# A nanobody against a strand edge of HesB

The binder covers an exposed strand edge and a neighbouring hydrophobic patch on HesB, an Fe-S cluster assembly protein from Amycolatopsis. All structures and outcomes here come from computation, not from experiment.

Target sequence: MFTITESAAEAINQLTAAQDVQVRGGLRMTLSGLPEDGAALSVEITSHPAPGDDVVDAAGTQVFLARETRVRLADKILDARKDVNGHFTFLVANPQ

Starting nanobody: QVQLVESGGGLVQAGGSLRLSCAASGFTFSISIMAWYRQAPGKEREWVAAIDTSDGSTRYADSVKGRFTISRDNAKNTVYLQMNSLKPEDTAVYYCNVRVKVGPNIYFEYWGQGTQVTVSA

Modelled complex:
């Protein structure tokens, strides 16, 4: 199961509030590139999920996973922190 | 997929030198911040040095200033940590870290597996 930490949920809440989309918006995650060639995660704040997205609710926030991203992130943990410049840094980690 | 591979660790006597390498793939190297961290057994991981690969600017923890130098080779997508005047307290697993800018005020962070550095008295 893909897990979103409290810190990641808070980061998403702050980002969606800053863009005035906090009611229905969330962090949309997509994989770019072909799976066999390797792929990089990309993220954006969106006002709603795209058609075909998986929607993950956690701690009053939403993450939208583009097609196939949920399978490839199965059992991963989305975490975040805020740096000294006020930027949010996300990471995807394996469970302990 | 993002991949970071550290190498160059080993056993060295105090006062000696080692050069660590971190080979990177799966992201745009020139828009990233790469860093070295270290963790001794039973201690918290600590930041050591960082380089902004876009402009080459560097930063160092006070404990290593003047002894360690972080550098890059953009053609090889590799970051180096030259460690001189090594002390037993530098003994740790050294981890490569990258933060890739993926949007305004948004970074994604990745870690390598680490390489052991042991400095004997």

Numbering runs sequentially along each chain, and residues belong to the binder unless marked as the target's. Initially, the CDR3 loop pairs its backbone with target Phe88 and Phe90. Each variant is made from, and compared with, the parent sequence, meaning the best design so far.

## The CDR3 base and CDR1

Is the variant with p.Ile33Tyr, p.Arg99Leu and p.Lys101Arg a poorer binder than the parent sequence?

Prediction: Yes, a poorer binder. In CDR3, Arg99 forms a salt bridge with target Asp83, which leucine cannot do, while Ile33 and Lys101 lack stable contacts. The variant cannot be placed reliably, so blaming the bridge is an inference.

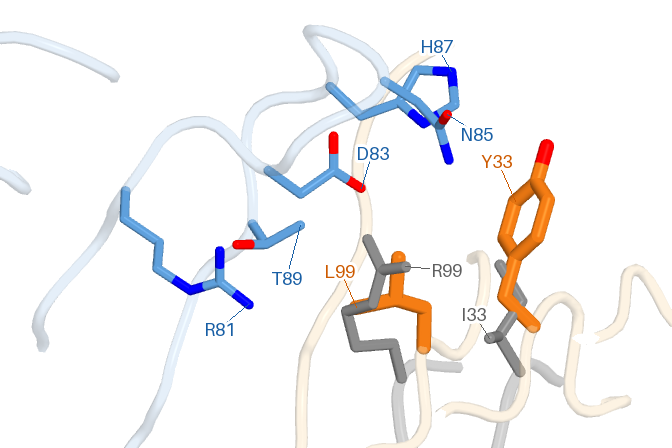
Changes p.Arg99Leu and p.Ile33Tyr near target Asp83 and His87, with old side chains gray, new ones orange and target residues blue. The close-ups each come from a single predicted structure, whose polar contacts are dashed; a bond that most other predictions lack is treated as absent in the text.

Would the variant with p.Ser32Val and p.Arg99Leu bind less well than the parent sequence?

Prediction: Yes, less well. Its placement is uncertain, but Ser32 in CDR1 has no lasting contact to lose, so suspicion again falls on leucine beside charged target residues.

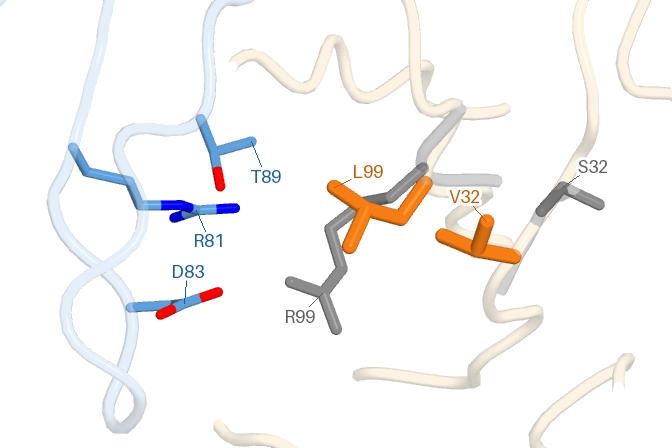
Changes p.Arg99Leu and p.Ser32Val with target Arg81, Asp83 and Thr89.

## The hydrophobic patch and the CDR3 tip

Would p.Arg59Lys, p.Gly103Ser and p.Phe108Leu disrupt binding?

Prediction: No, they enhance binding, and all three are carried forward. Leu108 keeps phenylalanine's contacts with target Leu41, Val43 and Phe90, but not Leu91 and Val92. Positions 59 and 103 make no steady contact, and Asn105 loses its hydrogen bond to target His87. The contacts do not explain the gain.

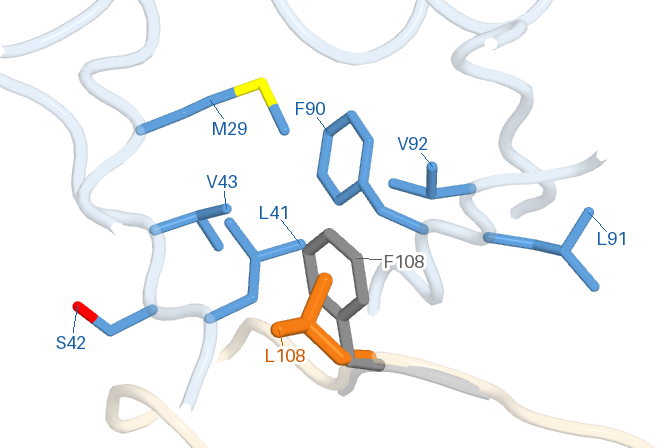
Change p.Phe108Leu with target Leu41, Val43 and Phe90.

Are p.Tyr107Asp, p.Leu108Met and p.Tyr110Thr bad news for binding?

Prediction: Yes, binding suffers badly. In the parent sequence, Tyr107 pairs with the target strand and rests against target His87 and Thr89, while Tyr110 only grazes target Leu41. No dependable structure emerges, but aspartate, short and poor at forming strands, may undermine the pairing.

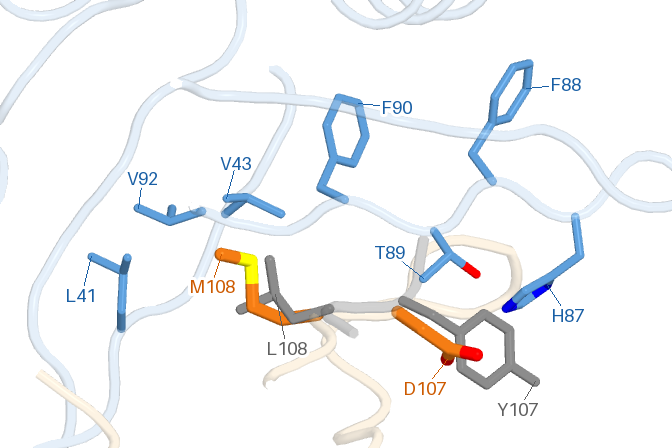
Changes p.Leu108Met and p.Tyr107Asp with target Val43, His87 and Phe90.

Does the variant with p.Pro104Ile and p.Ile106Val bind more tightly than the parent sequence?

Prediction: No, less tightly. Pro104 only brushes target His87, whereas Ile106 lies against target Leu15 and Phe90. Losing proline may loosen the turn, and valine may reach less far, though the new geometry is unresolved.

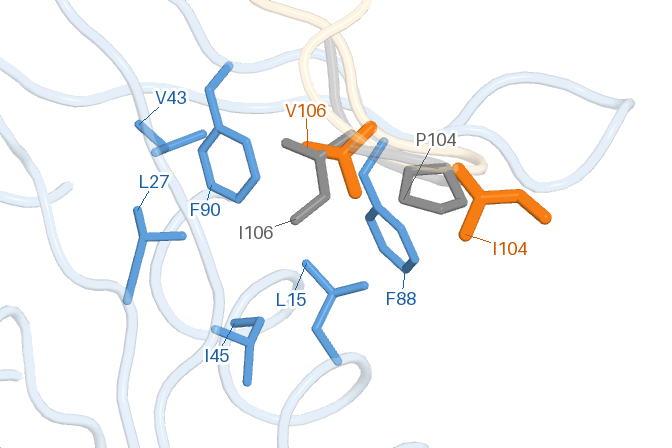
Changes p.Ile106Val and p.Pro104Ile with target Leu15 and Phe90.

Is the variant with p.Lys101Pro and p.Val102Ala a poorer binder than the parent sequence?

Prediction: No, it is a better binder, and both changes are kept. Position 101 still has no stable contact, and 102 still skims target Val43. However, Ser103 gains a hydrogen bond to that valine's backbone, and Gln1 makes a backbone bond with target Ala39. Proline may help by stiffening the loop.

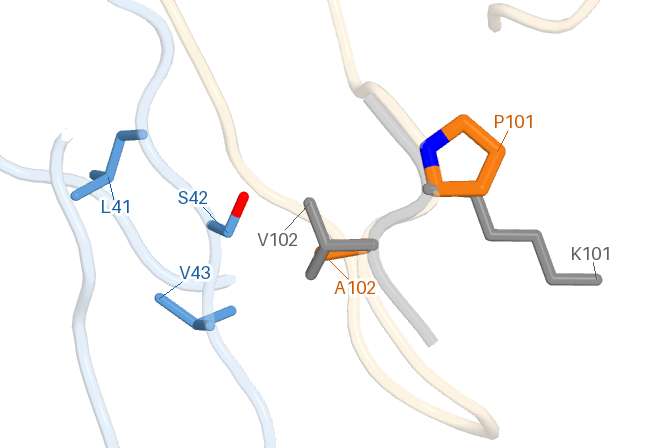
Changes p.Val102Ala and p.Lys101Pro with target Leu41, Ser42 and Val43.

## The paired strand

Would the variant with p.Ala102Trp, p.Tyr107His and p.Glu109Ile bind less well than the parent sequence?

Prediction: Yes, far less well. Glu109 forms a salt bridge with target Arg81 that isoleucine cannot replace. The smaller ring at 107 and the added bulk at 102 may also matter, but the complex is too uncertain to tell.

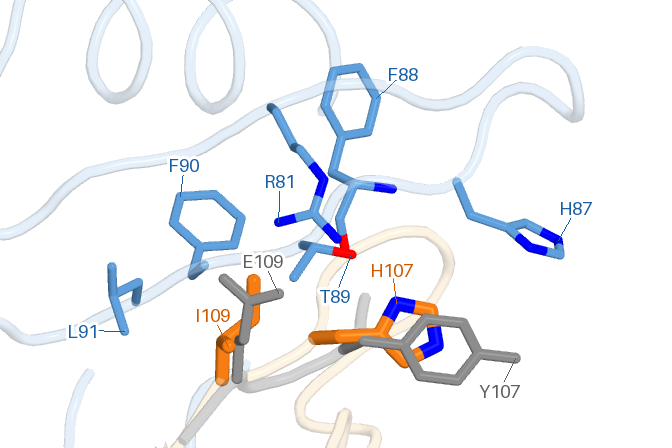
Changes p.Glu109Ile and p.Tyr107His, overlaid on the parent pose, with target Arg81 and His87.

Would p.Ile106Arg and p.Tyr107His disrupt binding?

Prediction: Yes, binding is severely disrupted. No trustworthy arrangement is found. Arginine would bring a charge to the nonpolar target residues Leu15 and Phe90, a plausible penalty, and histidine may cover target Thr89 less well than tyrosine.

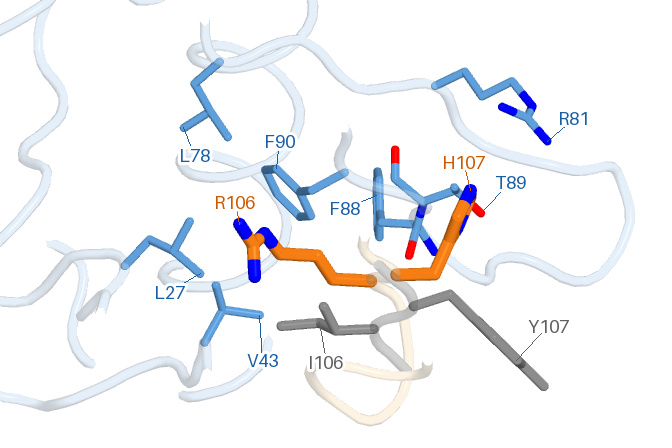
Changes p.Tyr107His and p.Ile106Arg, overlaid on the parent pose, with target Thr89 and Phe90.

Are p.Tyr107Pro, p.Leu108Lys and p.Tyr110Phe bad news for binding?

Prediction: Yes, binding suffers greatly. Proline lacks the backbone amide hydrogen used in strand pairing, and lysine would put a charge where Leu108 meets the hydrophobic patch. Either could explain why this variant has no settled position.

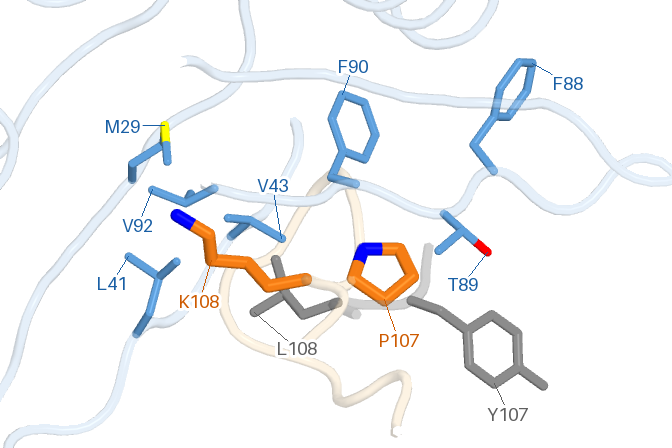
Changes p.Tyr107Pro and p.Leu108Lys, overlaid on the parent pose, with target Phe88 and Phe90.

Does the variant with p.Arg99Tyr and p.Leu108Tyr bind more tightly than the parent sequence?

Prediction: No, far less tightly. Tyr99 cannot keep the salt bridge to target Asp83, and Tyr108 would bring bulk and a hydroxyl to target Leu41, Val43 and Phe90. Without a reliable structure, both explanations are tentative.

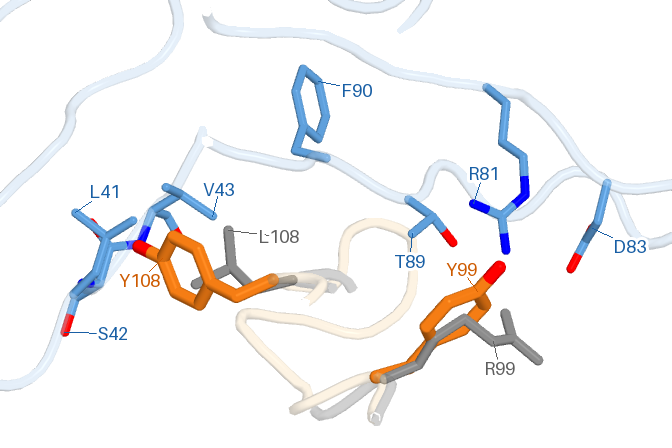
Changes p.Leu108Tyr and p.Arg99Tyr, overlaid on the parent pose, with target Val43 and Asp83.

## The polar and nonpolar faces of the strand

Is the variant with p.Phe29Ser, p.Ser30Arg and p.Arg99Glu a poorer binder than the parent sequence?

Prediction: No, it is a better binder and becomes the parent sequence. Arg99 sits near the like-charged target Arg81. Glu99 removes that repulsion and hydrogen-bonds to target His87, although it trades the salt bridge with target Asp83 for another like-charge pairing.

Elsewhere, Tyr37 and Lys59 gain hydrogen bonds to target Arg81 and Asn85, respectively, and Trp47 meets target Val84, while Gln1 and Asn105 lose contacts. Positions 29 and 30 in CDR1 have no steady contact before or after, but indirect effects cannot be excluded.

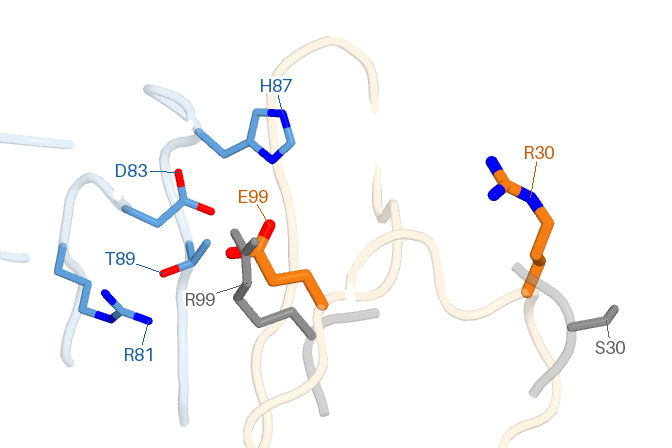
Changes p.Arg99Glu and p.Ser30Arg with target Arg81, Asp83 and His87.

Would the variant with p.Glu99Asn, p.Ile106Val and p.Leu108Gly bind less well than the parent sequence?

Prediction: Yes, much less well. Ile106 by now touches target Leu15, Glu44, Ile45 and Phe90. Shortening it while deleting the Leu108 side chain probably strips away much hydrophobic contact, although the variant's placement is doubtful.

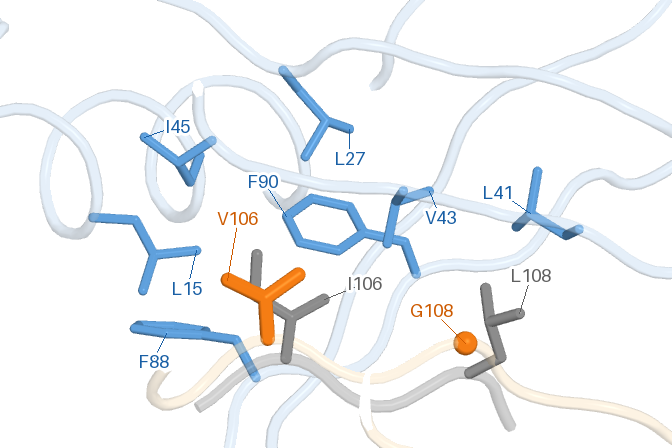
Changes p.Ile106Val and p.Leu108Gly with target Leu15, Val43 and Phe90.

Would p.Glu99Leu, p.Ser103Gly and p.Leu108Phe disrupt binding?

Prediction: Yes, binding is strongly disrupted. Leu99 loses the hydrogen bond to target His87, and Gly103 the one to target Val43. Phe108 reaches target Leu91 and Val92, but the binder shifts and Ile106 leaves target Ile45. The extra packing apparently fails to offset these losses.

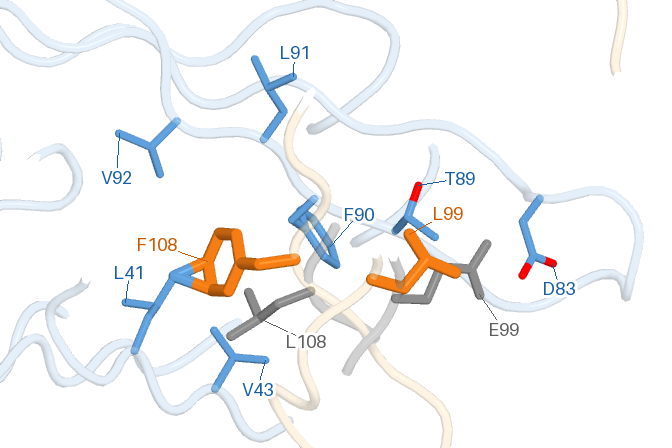
Changes p.Leu108Phe and p.Glu99Leu with target Thr89, Leu91 and Val92.

Are p.Ser103Thr, p.Pro104Ile and p.Leu108Phe bad news for binding?

Prediction: Yes, binding suffers heavily. Thr103 loses serine's hydrogen bond and only skims target Val43 and Glu44, while position 104 stays without stable contact. Phe108 adds contact with target Ser42, and Tyr107 gains a hydrogen bond to target His87. The lost bond or an altered turn may outweigh those additions.

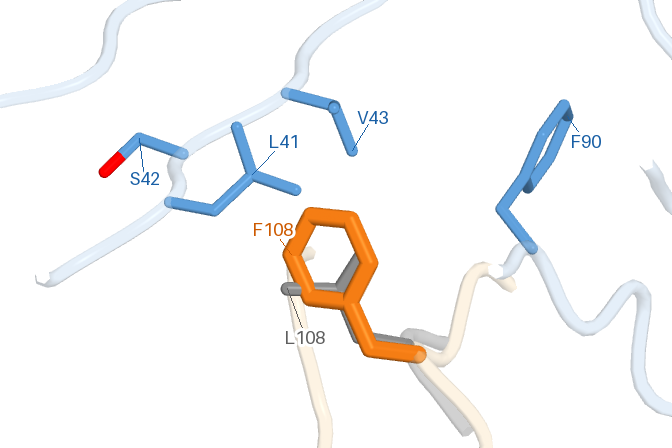
Change p.Leu108Phe with target Leu41, Ser42, Val43 and Phe90.

Does the variant with p.Asn97Tyr, p.Tyr107Leu and p.Leu108Met bind more tightly than the parent sequence?

Prediction: No, much less tightly. Asn97 lies just within reach of target Arg81, where tyrosine might crowd, and Leu107 offers no ring to target His87 and Thr89. The new contacts cannot be assigned with confidence.

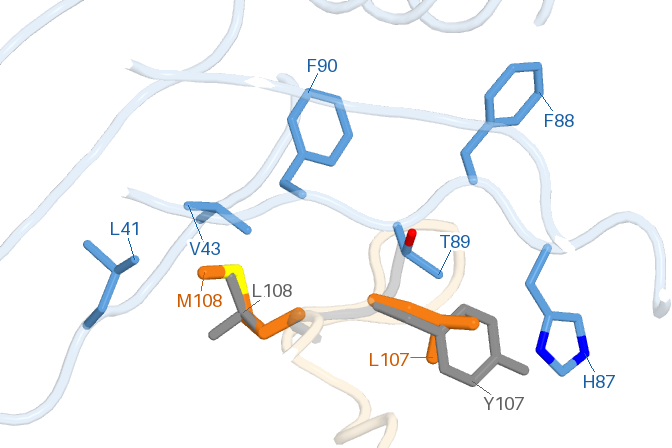
Changes p.Tyr107Leu and p.Leu108Met, overlaid on the parent pose, with target His87 and Phe90.

Is the variant with p.Glu99Asn, p.Leu108Val and p.Glu109Gln a poorer binder than the parent sequence?

Prediction: Yes, a far poorer binder. Gln109 resembles glutamate in shape but cannot form the salt bridge with target Arg81. Asn99 and Val108 are shorter than the residues they replace and may miss their partners, though no reliable structure confirms this.

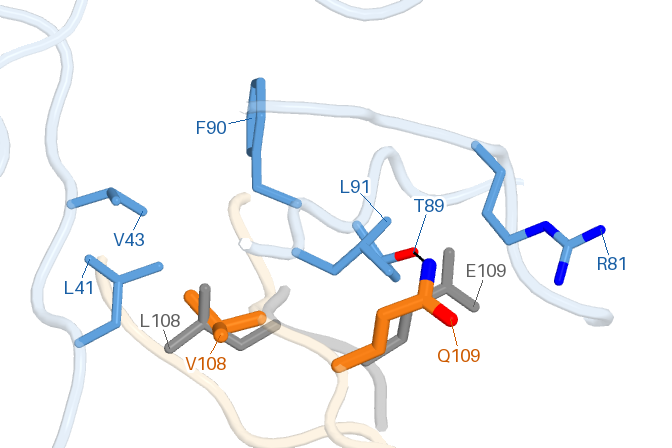
Changes p.Glu109Gln and p.Leu108Val with target Val43, Arg81 and Phe90.

## The whole interface

The best design carries p.Phe29Ser, p.Ser30Arg, p.Arg59Lys, p.Arg99Glu, p.Lys101Pro, p.Val102Ala, p.Gly103Ser and p.Phe108Leu. It is predicted to bind far better than the starting nanobody, with moderate confidence in the modelled interface.

Final sequence: QVQLVESGGGLVQAGGSLRLSCAASGFTSRISIMAWYRQAPGKEREWVAAIDTSDGSTKYADSVKGRFTISRDNAKNTVYLQMNSLKPEDTAVYYCNVEVPASPNIYLEYWGQGTQVTVSA

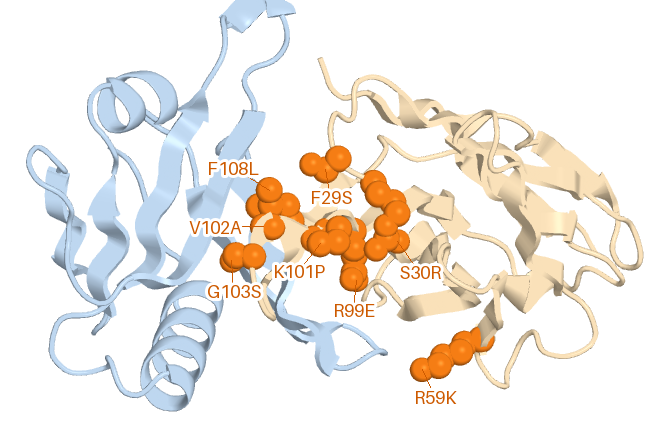
The final complex, with the target pale blue, the binder pale orange and side chains that differ from the start as orange spheres.

The predictions favor a CDR3 strand whose backbone pairs with target Phe88 and Phe90. On one face, aliphatic Ile106 and Leu108 cover the hydrophobic patch. On the other, aromatic Tyr107 lies over target His87 and Thr89, and acidic Glu109 meets target Arg81. Hydrogen bonds from Glu99 and Ser103 support this core, along with contacts from Ile33, Tyr37, Trp47 and Lys59.

They disfavor positive charge at 106 or 108, replacing Tyr107 or Pro104, and neutral residues at 99 or 109. At 108, leucine fares better than larger or smaller side chains, even when phenylalanine touches more of the target. Every variant combines changes, so each of these preferences remains an inference.